The binder covers a surface of the glucose-specific IIA component of the Bacillaceae PTS system where methionine, valine, leucine and phenylalanine side chains lie beside histidines and several acidic residues. Every structure and binding outcome described here is computed, not measured.

Target sequence: MFKSLFKKENKSITITAPFNGKAVSIEEVPDQVFSEKMMGDGMAIIPSDGSLVSPIDGEVVDVFPTKHAITLRSKEGAEILIHMGLETVNLKGEGFDIGITGGDKIRKGDSLAKFDIEKVKELGYQVITPIVLLNGDDFDIQQRMSNEKTVNHKDVIMEIRKKA

Starting binder: MTKREKEEMAERAKEVFLERLEEAGVKDEEAREEIKEKIEDAFEALAEGNNRLFEYKAEEAFYLKSLQ

This is the structural model for those sequences.
């Protein structure tokens, strides 16, 4: 029992790109709620296709009723928001095909949703997708992908660590 | 973030949300007040450092706005 009381070595949690596309700094998202980090620190992806996959190992916390936003929790307890597009709550579910529900277990690369980026653009919405660490009191982003780098689902875009 | 930093962010967020409500031009005063109440709920969550609740409350406010 006393061995379980030893301090654990801090490990990085890797966040992979949930879309193929272009990784950009959160500050470049044209929405103050994200760019001023009101939701938390993070990055964003401008998706090249609409196949959304899990960036982490863990579970689905919730899918918003209008289906544009998904909250995940990693095995370590990091809470990650994936917000598909900007102001896309206004689409009332149009353009989103969600394949998961709260409580589902997930691993990196598991399919989560299909985001119809062509339709969403036709409806006049931006498809840039913030990926936000919600519980910054408990976790820090230690490293992140360079701005405007082309990425696929295998690329690490952020490394995060539990705070001491 | 420190407590002070969270409170400052919450005040900034409240300003942004209220500006967006004004820009939307919601004419119905009762609807406008309901949306403002949801914005206040989101602000309180953010000031407490509960970003998950803030995000949910913010989406509720924007959804109500979208019905107007």
């Amino acid at each position: 029992m006393f061995k379980s009381l030893f301090k654990k070595e801090n490990k990085s949690i890797t966040i992979t790109a949930p879309f193929n596309g272009k990784a950009v700094s959160i500050e470049e998202v044209p929405d103050q709620v994200f760019s001023e980090k009101m939701m938390g620190d993070g990055m964003a992806i401008i998706p090249s296709d609409g196949s959304l996959v899990s960036p982490i190992d863990g579970e689905v916390v919730d899918v918003f009723p209008t289906k544009h936003a998904i909250t995940l929790r990693s095995k370590e307890g990091a809470e990650i928001l994936i917000h598909m597009g900007l102001e896309t709550v206004n689409l009332k579910g149009e353009g989103f095909d969600i394949g998961i529900t709260g409580g589902d277990k997930i691993r990196k690369g598991d399919s989560l949703a299909k985001f119809d980026i062509e339709k969403v653009k036709e409806l006049g919405y931006q498809v840039i997708t913030p990926i936000v660490l919600l519980n910054g009191d408990d976790f820090d982003i230690q490293q992140r992908m360079s701005n405007e780098k082309t990425v696929n689902h295998k690329d690490v875009i952020m490394e995060i660590r539990k705070k001491a | 973030m420190t407590k002070r930093e969270k409170e400052e962010m919450a005040e900034r967020a409240k300003e942004v949300f209220l500006e967006r409500l004004e820009e939307a031009g919601v004419k119905d005063e009762e609807a406008r007040e309901e949306i403002k109440e949801k914005i206040e709920d989101a602000f309180e969550a953010l000031a407490e450092g509960n970003n998950r609740l803030f995000e949910y409350k913010a989406e509720e406010a924007f959804y109500l706005k979208s019905l107007q």

The binder is a helical miniprotein of 68 residues. Its first helix lies against target Val33 and Met38 and forms salt bridges with target Asp31, Glu36 and Asp137, while its third helix runs across target Met39, Phe64 and His68. Each variant is compared with the reference, the best design up to that point, initially the starting binder. All substitutions are in the binder.

Gly49Ser + Glu59Lys is predicted to impair binding severely. In the reference, loop residue Gly49 grazes target Asp137, while Glu59 rests on target Phe64 and hydrogen-bonds to target His68 and His83. The variant cannot be placed reliably. Lysine probably suits those histidines less well than a carboxylate does, although neither substitution is tested alone.

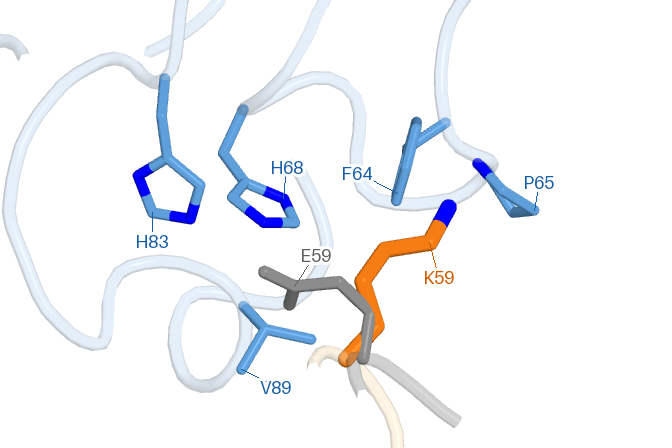
Glu59Lys laid onto the reference pose, with the old side chain gray, the new one orange, and target residues including Phe64, His68 and His83 blue. Each close-up shows one of several predicted models, with close polar atoms joined by dashes; the text goes by what most predictions agree on, which may be fewer bonds.

Leu46Ile is much less likely to bind, by the model. Leu46, in the second helix, only brushes target Met38, yet the variant has no dependable pose. A β-branched side chain may disturb the binder's own helix or packing.

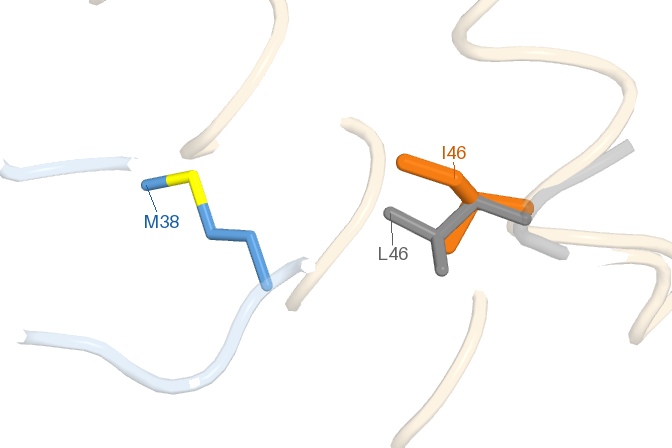
Leu46Ile beside target Met38.

Arg12Gly + Arg52His is computed to be strongly unfavorable. Arg12 forms a salt bridge with target Glu36 and leans on Met38; Arg52 contacts target Leu134, near the like charge of target Arg73. The variant's placement is uncertain. Glycine may destabilize the first helix, but either substitution could be responsible.

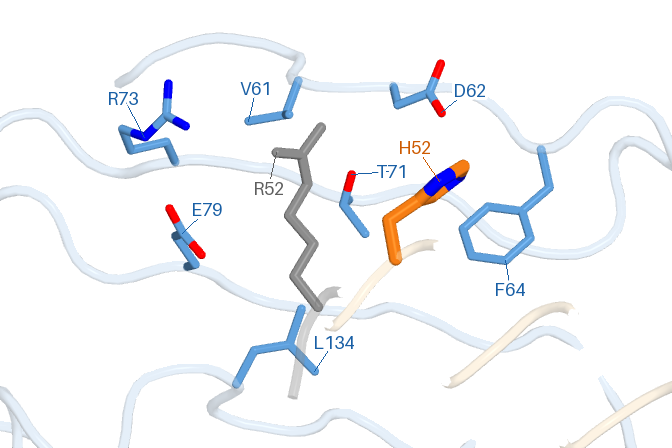
Arg52His with target residues including Arg73, Glu79 and Leu134.

Leu46Ala + Tyr56Ile is expected to hurt greatly. It shortens the side chain near target Met38 and removes the third-helix ring that lies against target Phe64. No convincing complex emerges, and the two effects cannot be separated.

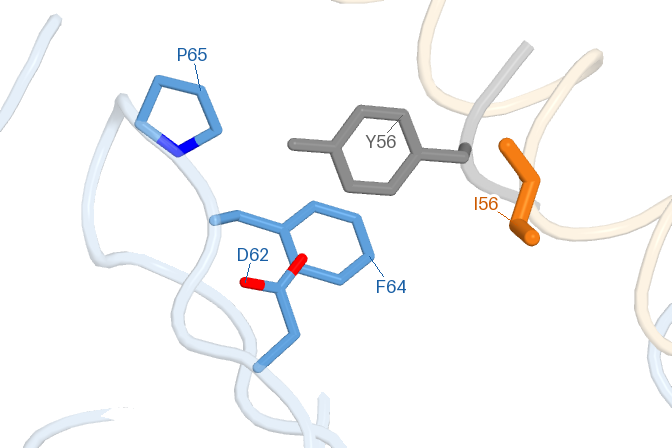
Tyr56Ile with target Asp62, Phe64 and Pro65.

With Tyr56Gln, the modelled interaction gets much weaker. A polar amide replaces the ring against target Phe64 and the pose becomes unreliable, suggesting that this reference depends on nonpolar contact there.

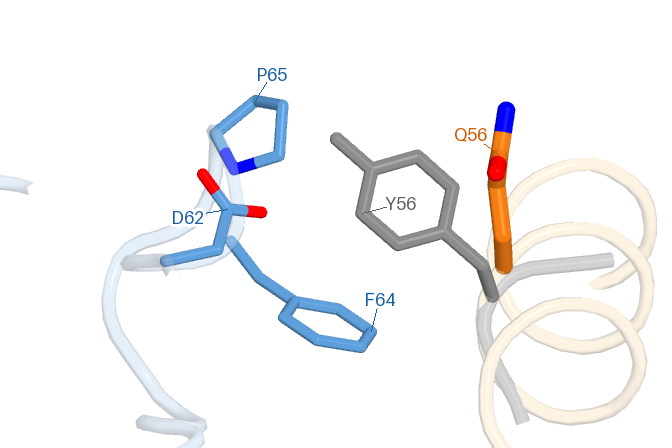
Tyr56Gln laid onto the reference pose, near target Asp62, Phe64 and Pro65.

Lys6Gly is predicted to impair binding sharply. It removes the first-helix salt bridge to target Asp137 and leaves no well-defined complex. Both the missing charge and glycine's flexibility may contribute.

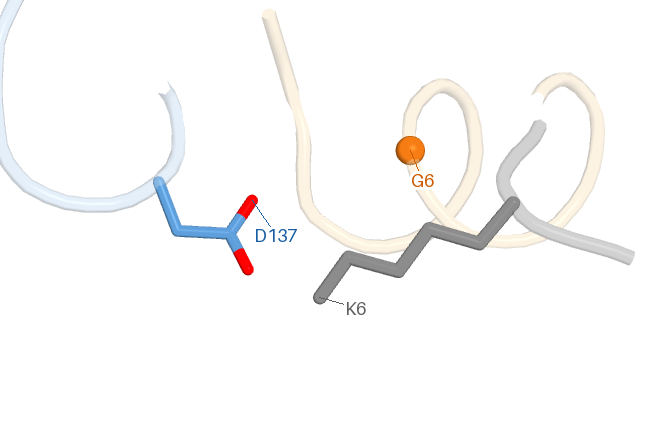
Lys6Gly beside target Asp137.

Arg20Thr + Ala58Val is far less likely to bind, by the model. Arg20, in the first helix, pairs with target Asp31, and Ala58, in the third, lightly contacts target Met39. The variant lacks a reliable pose, which could reflect the lost charge pair, crowding by valine, or both.

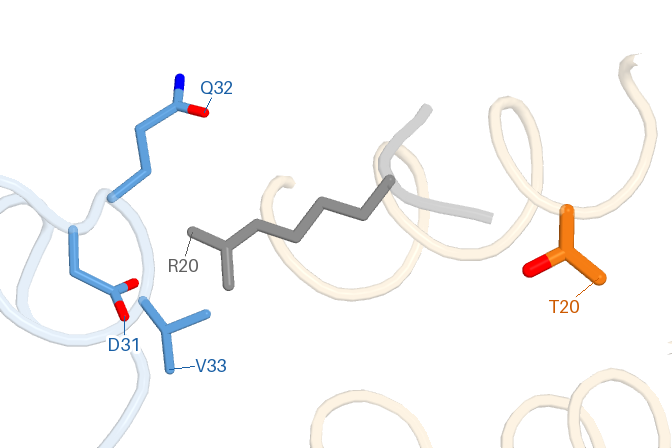
Arg20Thr laid onto the reference pose, with target Asp31, Gln32 and Val33.

Arg20Leu alone is computed to be highly unfavorable. Again the binder cannot be placed with confidence. Because leucine suits a helix, the likelier cause is loss of the salt bridge to target Asp31.

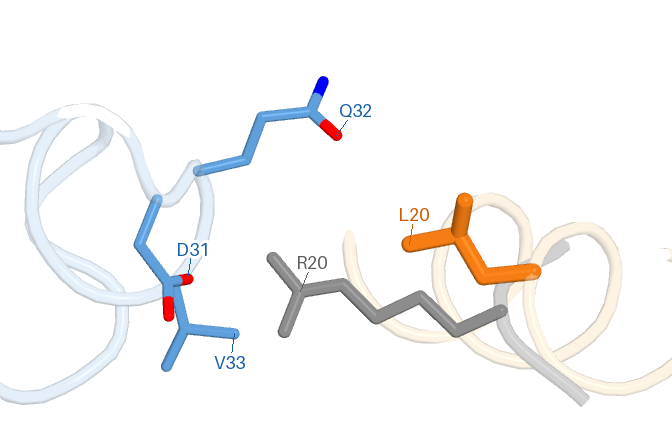
Arg20Leu laid onto the reference pose, with target Asp31, Gln32 and Val33.

Glu55His is predicted to improve binding greatly, and the variant becomes the reference. Old and new side chains both sit against target Met39 and Leu81, so this third-helix position keeps its partners. Histidine, which can remain neutral, probably costs less to bury among these nonpolar groups than a carboxylate does.

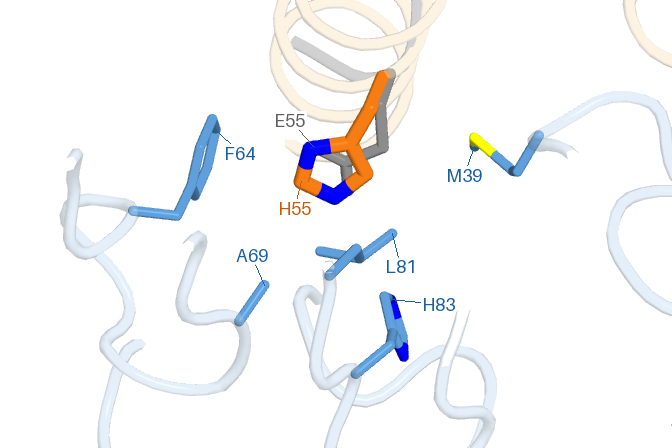
Glu55His with target residues including Met39, Leu81 and His83.

Ser66Lys is expected to hurt. Near the end of the third helix, Ser66 contacts target Asn90 and makes a backbone hydrogen bond with target Lys92, whereas lysine finds no stable partner. Repulsion from Lys92 is a plausible cause. New contacts of binder Leu46 with target Met38 and binder Tyr56 with target Asp62 do not appear to compensate.

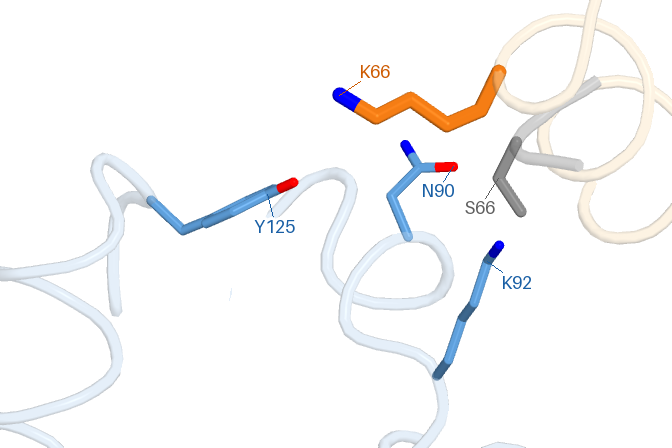
Ser66Lys with target Asn90, Lys92 and Tyr125.

With Phe43Tyr, the modelled interaction gets much stronger, and the substitution joins His55 in the reference. Neither ring at this second-helix position contacts the target consistently. Elsewhere, binder Ser66 gains a hydrogen bond to target Lys92, and binder Asn51 loses its packing against target Met39. These shifts do not readily explain so large an effect.

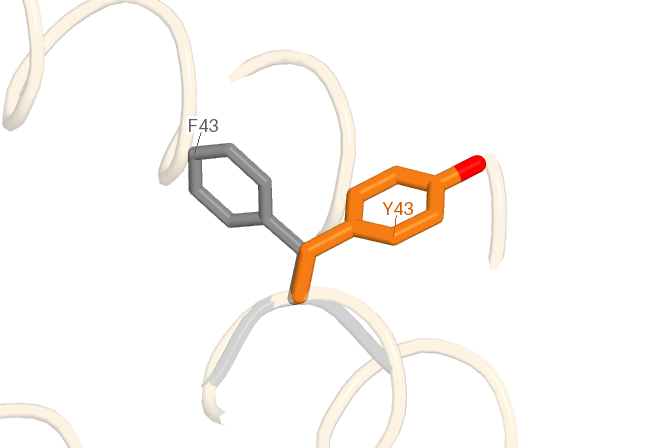
Phe43Tyr, with no target residue close enough to be drawn.

Tyr56Ile + Phe62Ala is computed to be favorable, and both are carried forward. Ile56 only skims target Phe64. Farther along the third helix, Ala62 keeps marginal contact with target Val89 and Asn90 but no longer reaches Val33. Binder Val16 also loses its packing against target Met38, and binder Arg52 a salt bridge with target Glu79, so the contacts do not explain the gain, and neither substitution can be credited alone. The earlier loss with Ile56 may have arisen from Leu46Ala or from the absence of the later substitutions.

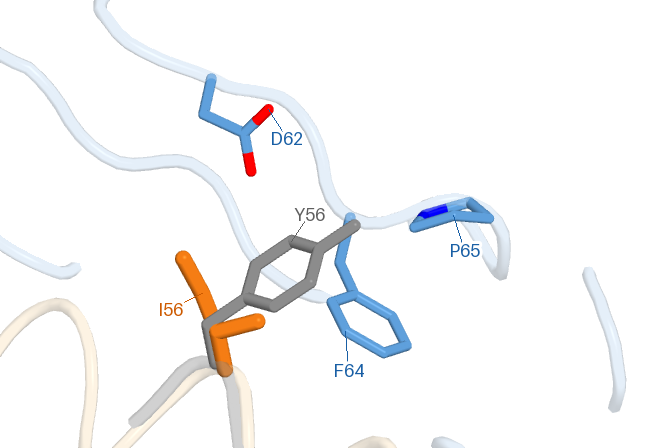
Tyr56Ile with target Asp62, Phe64 and Pro65.

Arg12Ala leaves predicted binding about the same and is not retained. The salt bridge to target Glu36 disappears and contact with target Met38 becomes slight, while binder Val16 and Phe54 gain contacts with target Gln32 and Val33, respectively. The bridge thus seems dispensable in this reference, perhaps because the new packing offsets it.

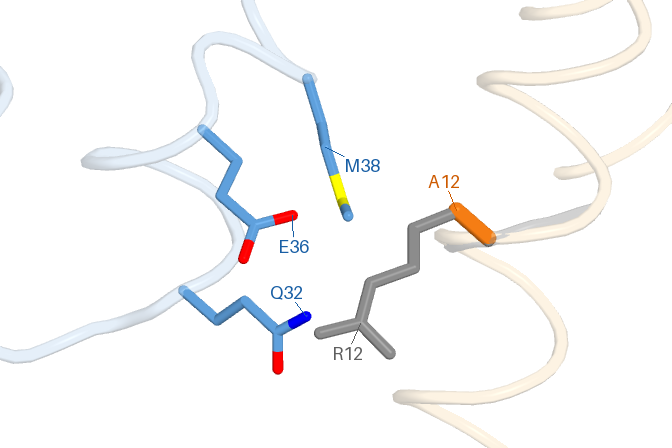
Arg12Ala with target Gln32, Glu36 and Met38.

Glu60Trp is less likely to bind, by the model. Glu60, in the third helix, lies against target Phe64, and tryptophan extends that contact to Pro65. The added contact does not account for the loss; a bulky ring may fit this site poorly.

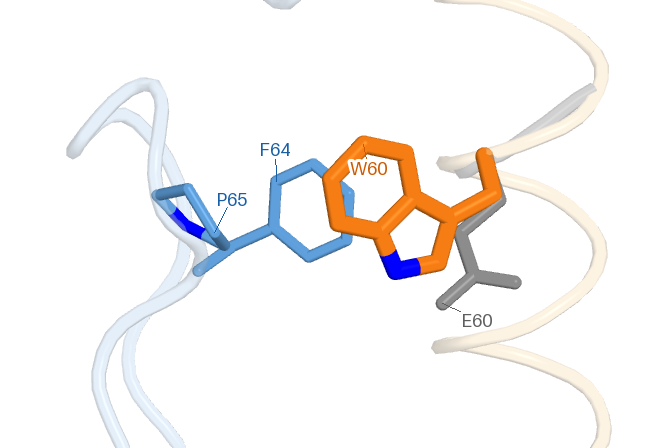
Glu60Trp with target Phe64 and Pro65.

Tyr43Arg is computed to be roughly neutral, so Tyr43 stays. Arginine likewise makes no lasting target contact, although binder Phe54 gains one with target Val33. Since tyrosine outranks phenylalanine and arginine about matches tyrosine, the position may favor a polar group on a large side chain.

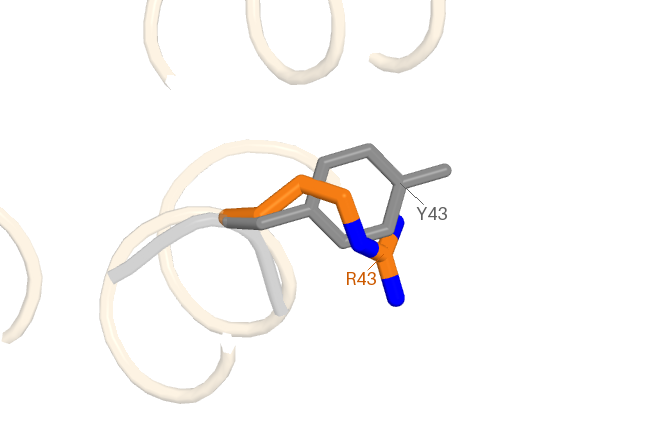
Tyr43Arg, with no target residue near enough to be shown.

Phe54Glu + Glu60Asp is expected to hurt severely. Phe54 lies against target Met38 and Met39, and Glu60 against target Phe64; the variant has no trustworthy pose. A carboxylate facing the methionines is a likely liability, although the shorter side chain at position 60 may also matter.

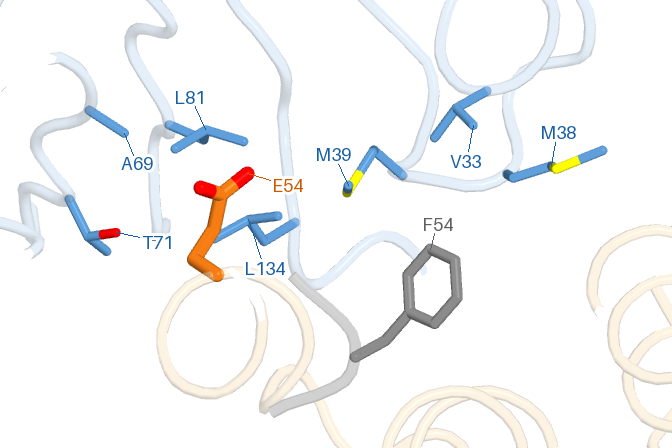
Phe54Glu laid onto the reference pose, with target residues including Val33, Met38 and Met39.

With Met9Trp + Arg12Tyr, the modelled interaction gets far weaker. Both first-helix positions keep their contact with target Met38 and now also press against Glu36, and Tyr12 trades the salt bridge for hydrogen bonds to target Gln32 and Glu36. Binder Asn51 regains its packing against target Met39, but binder Glu59 loses its packing against target His68. As alanine is tolerated at position 12, the added bulk is a likelier cause than the missing charge, though neither ring is tested alone.

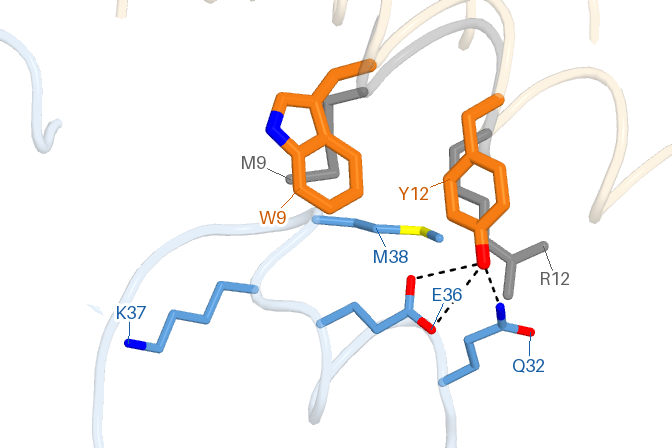
Met9Trp + Arg12Tyr with target Gln32, Glu36, Lys37 and Met38.

The best design overall carries Phe43Tyr + Glu55His + Tyr56Ile + Phe62Ala. By the model, it is far more likely to bind than the starting binder, and its interface is predicted with confidence.

Final binder: MTKREKEEMAERAKEVFLERLEEAGVKDEEAREEIKEKIEDAYEALAEGNNRLFHIKAEEAAYLKSLQ

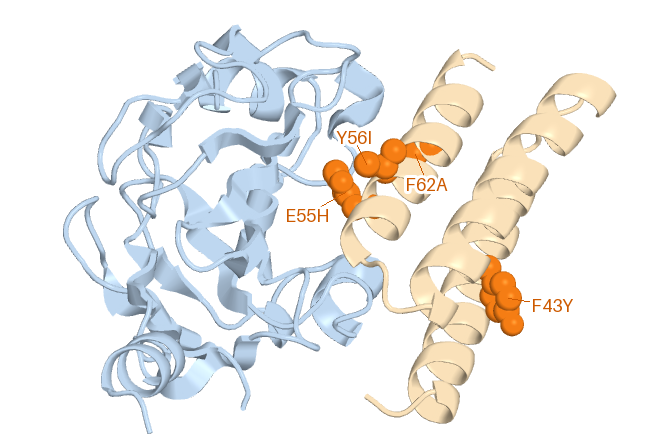
The final complex, with the target pale blue, the binder pale orange, and side chains that differ from the start as orange spheres.

The predictions favor a binder that meets target Met38, Met39 and Leu81 with uncharged side chains, here Met9, Phe54 and His55, with the clearest evidence at position 55. They also favor basic residues at binder positions 6 and 20, opposite target Asp137 and Asp31, whereas the charge at position 12 appears optional. Binder Glu59 supplies hydrogen bonds to target His68 and His83, though it is varied only in a pair, and a small polar residue at position 66 suits target Asn90 and Lys92. Away from the interface, binder position 43 does well with tyrosine or arginine, and in the improved background the smaller Ile56 and Ala62 are favored together.

The predictions disfavor glutamate at binder position 55, glycine at 6, leucine at 20, isoleucine at 46, glutamine at 56, tryptophan at 60 and lysine at 66. Paired substitutions argue less directly against an acid at 54, lysine at 59, and large aromatic rings at both 9 and 12. On this surface, additional contact does not by itself improve predicted binding.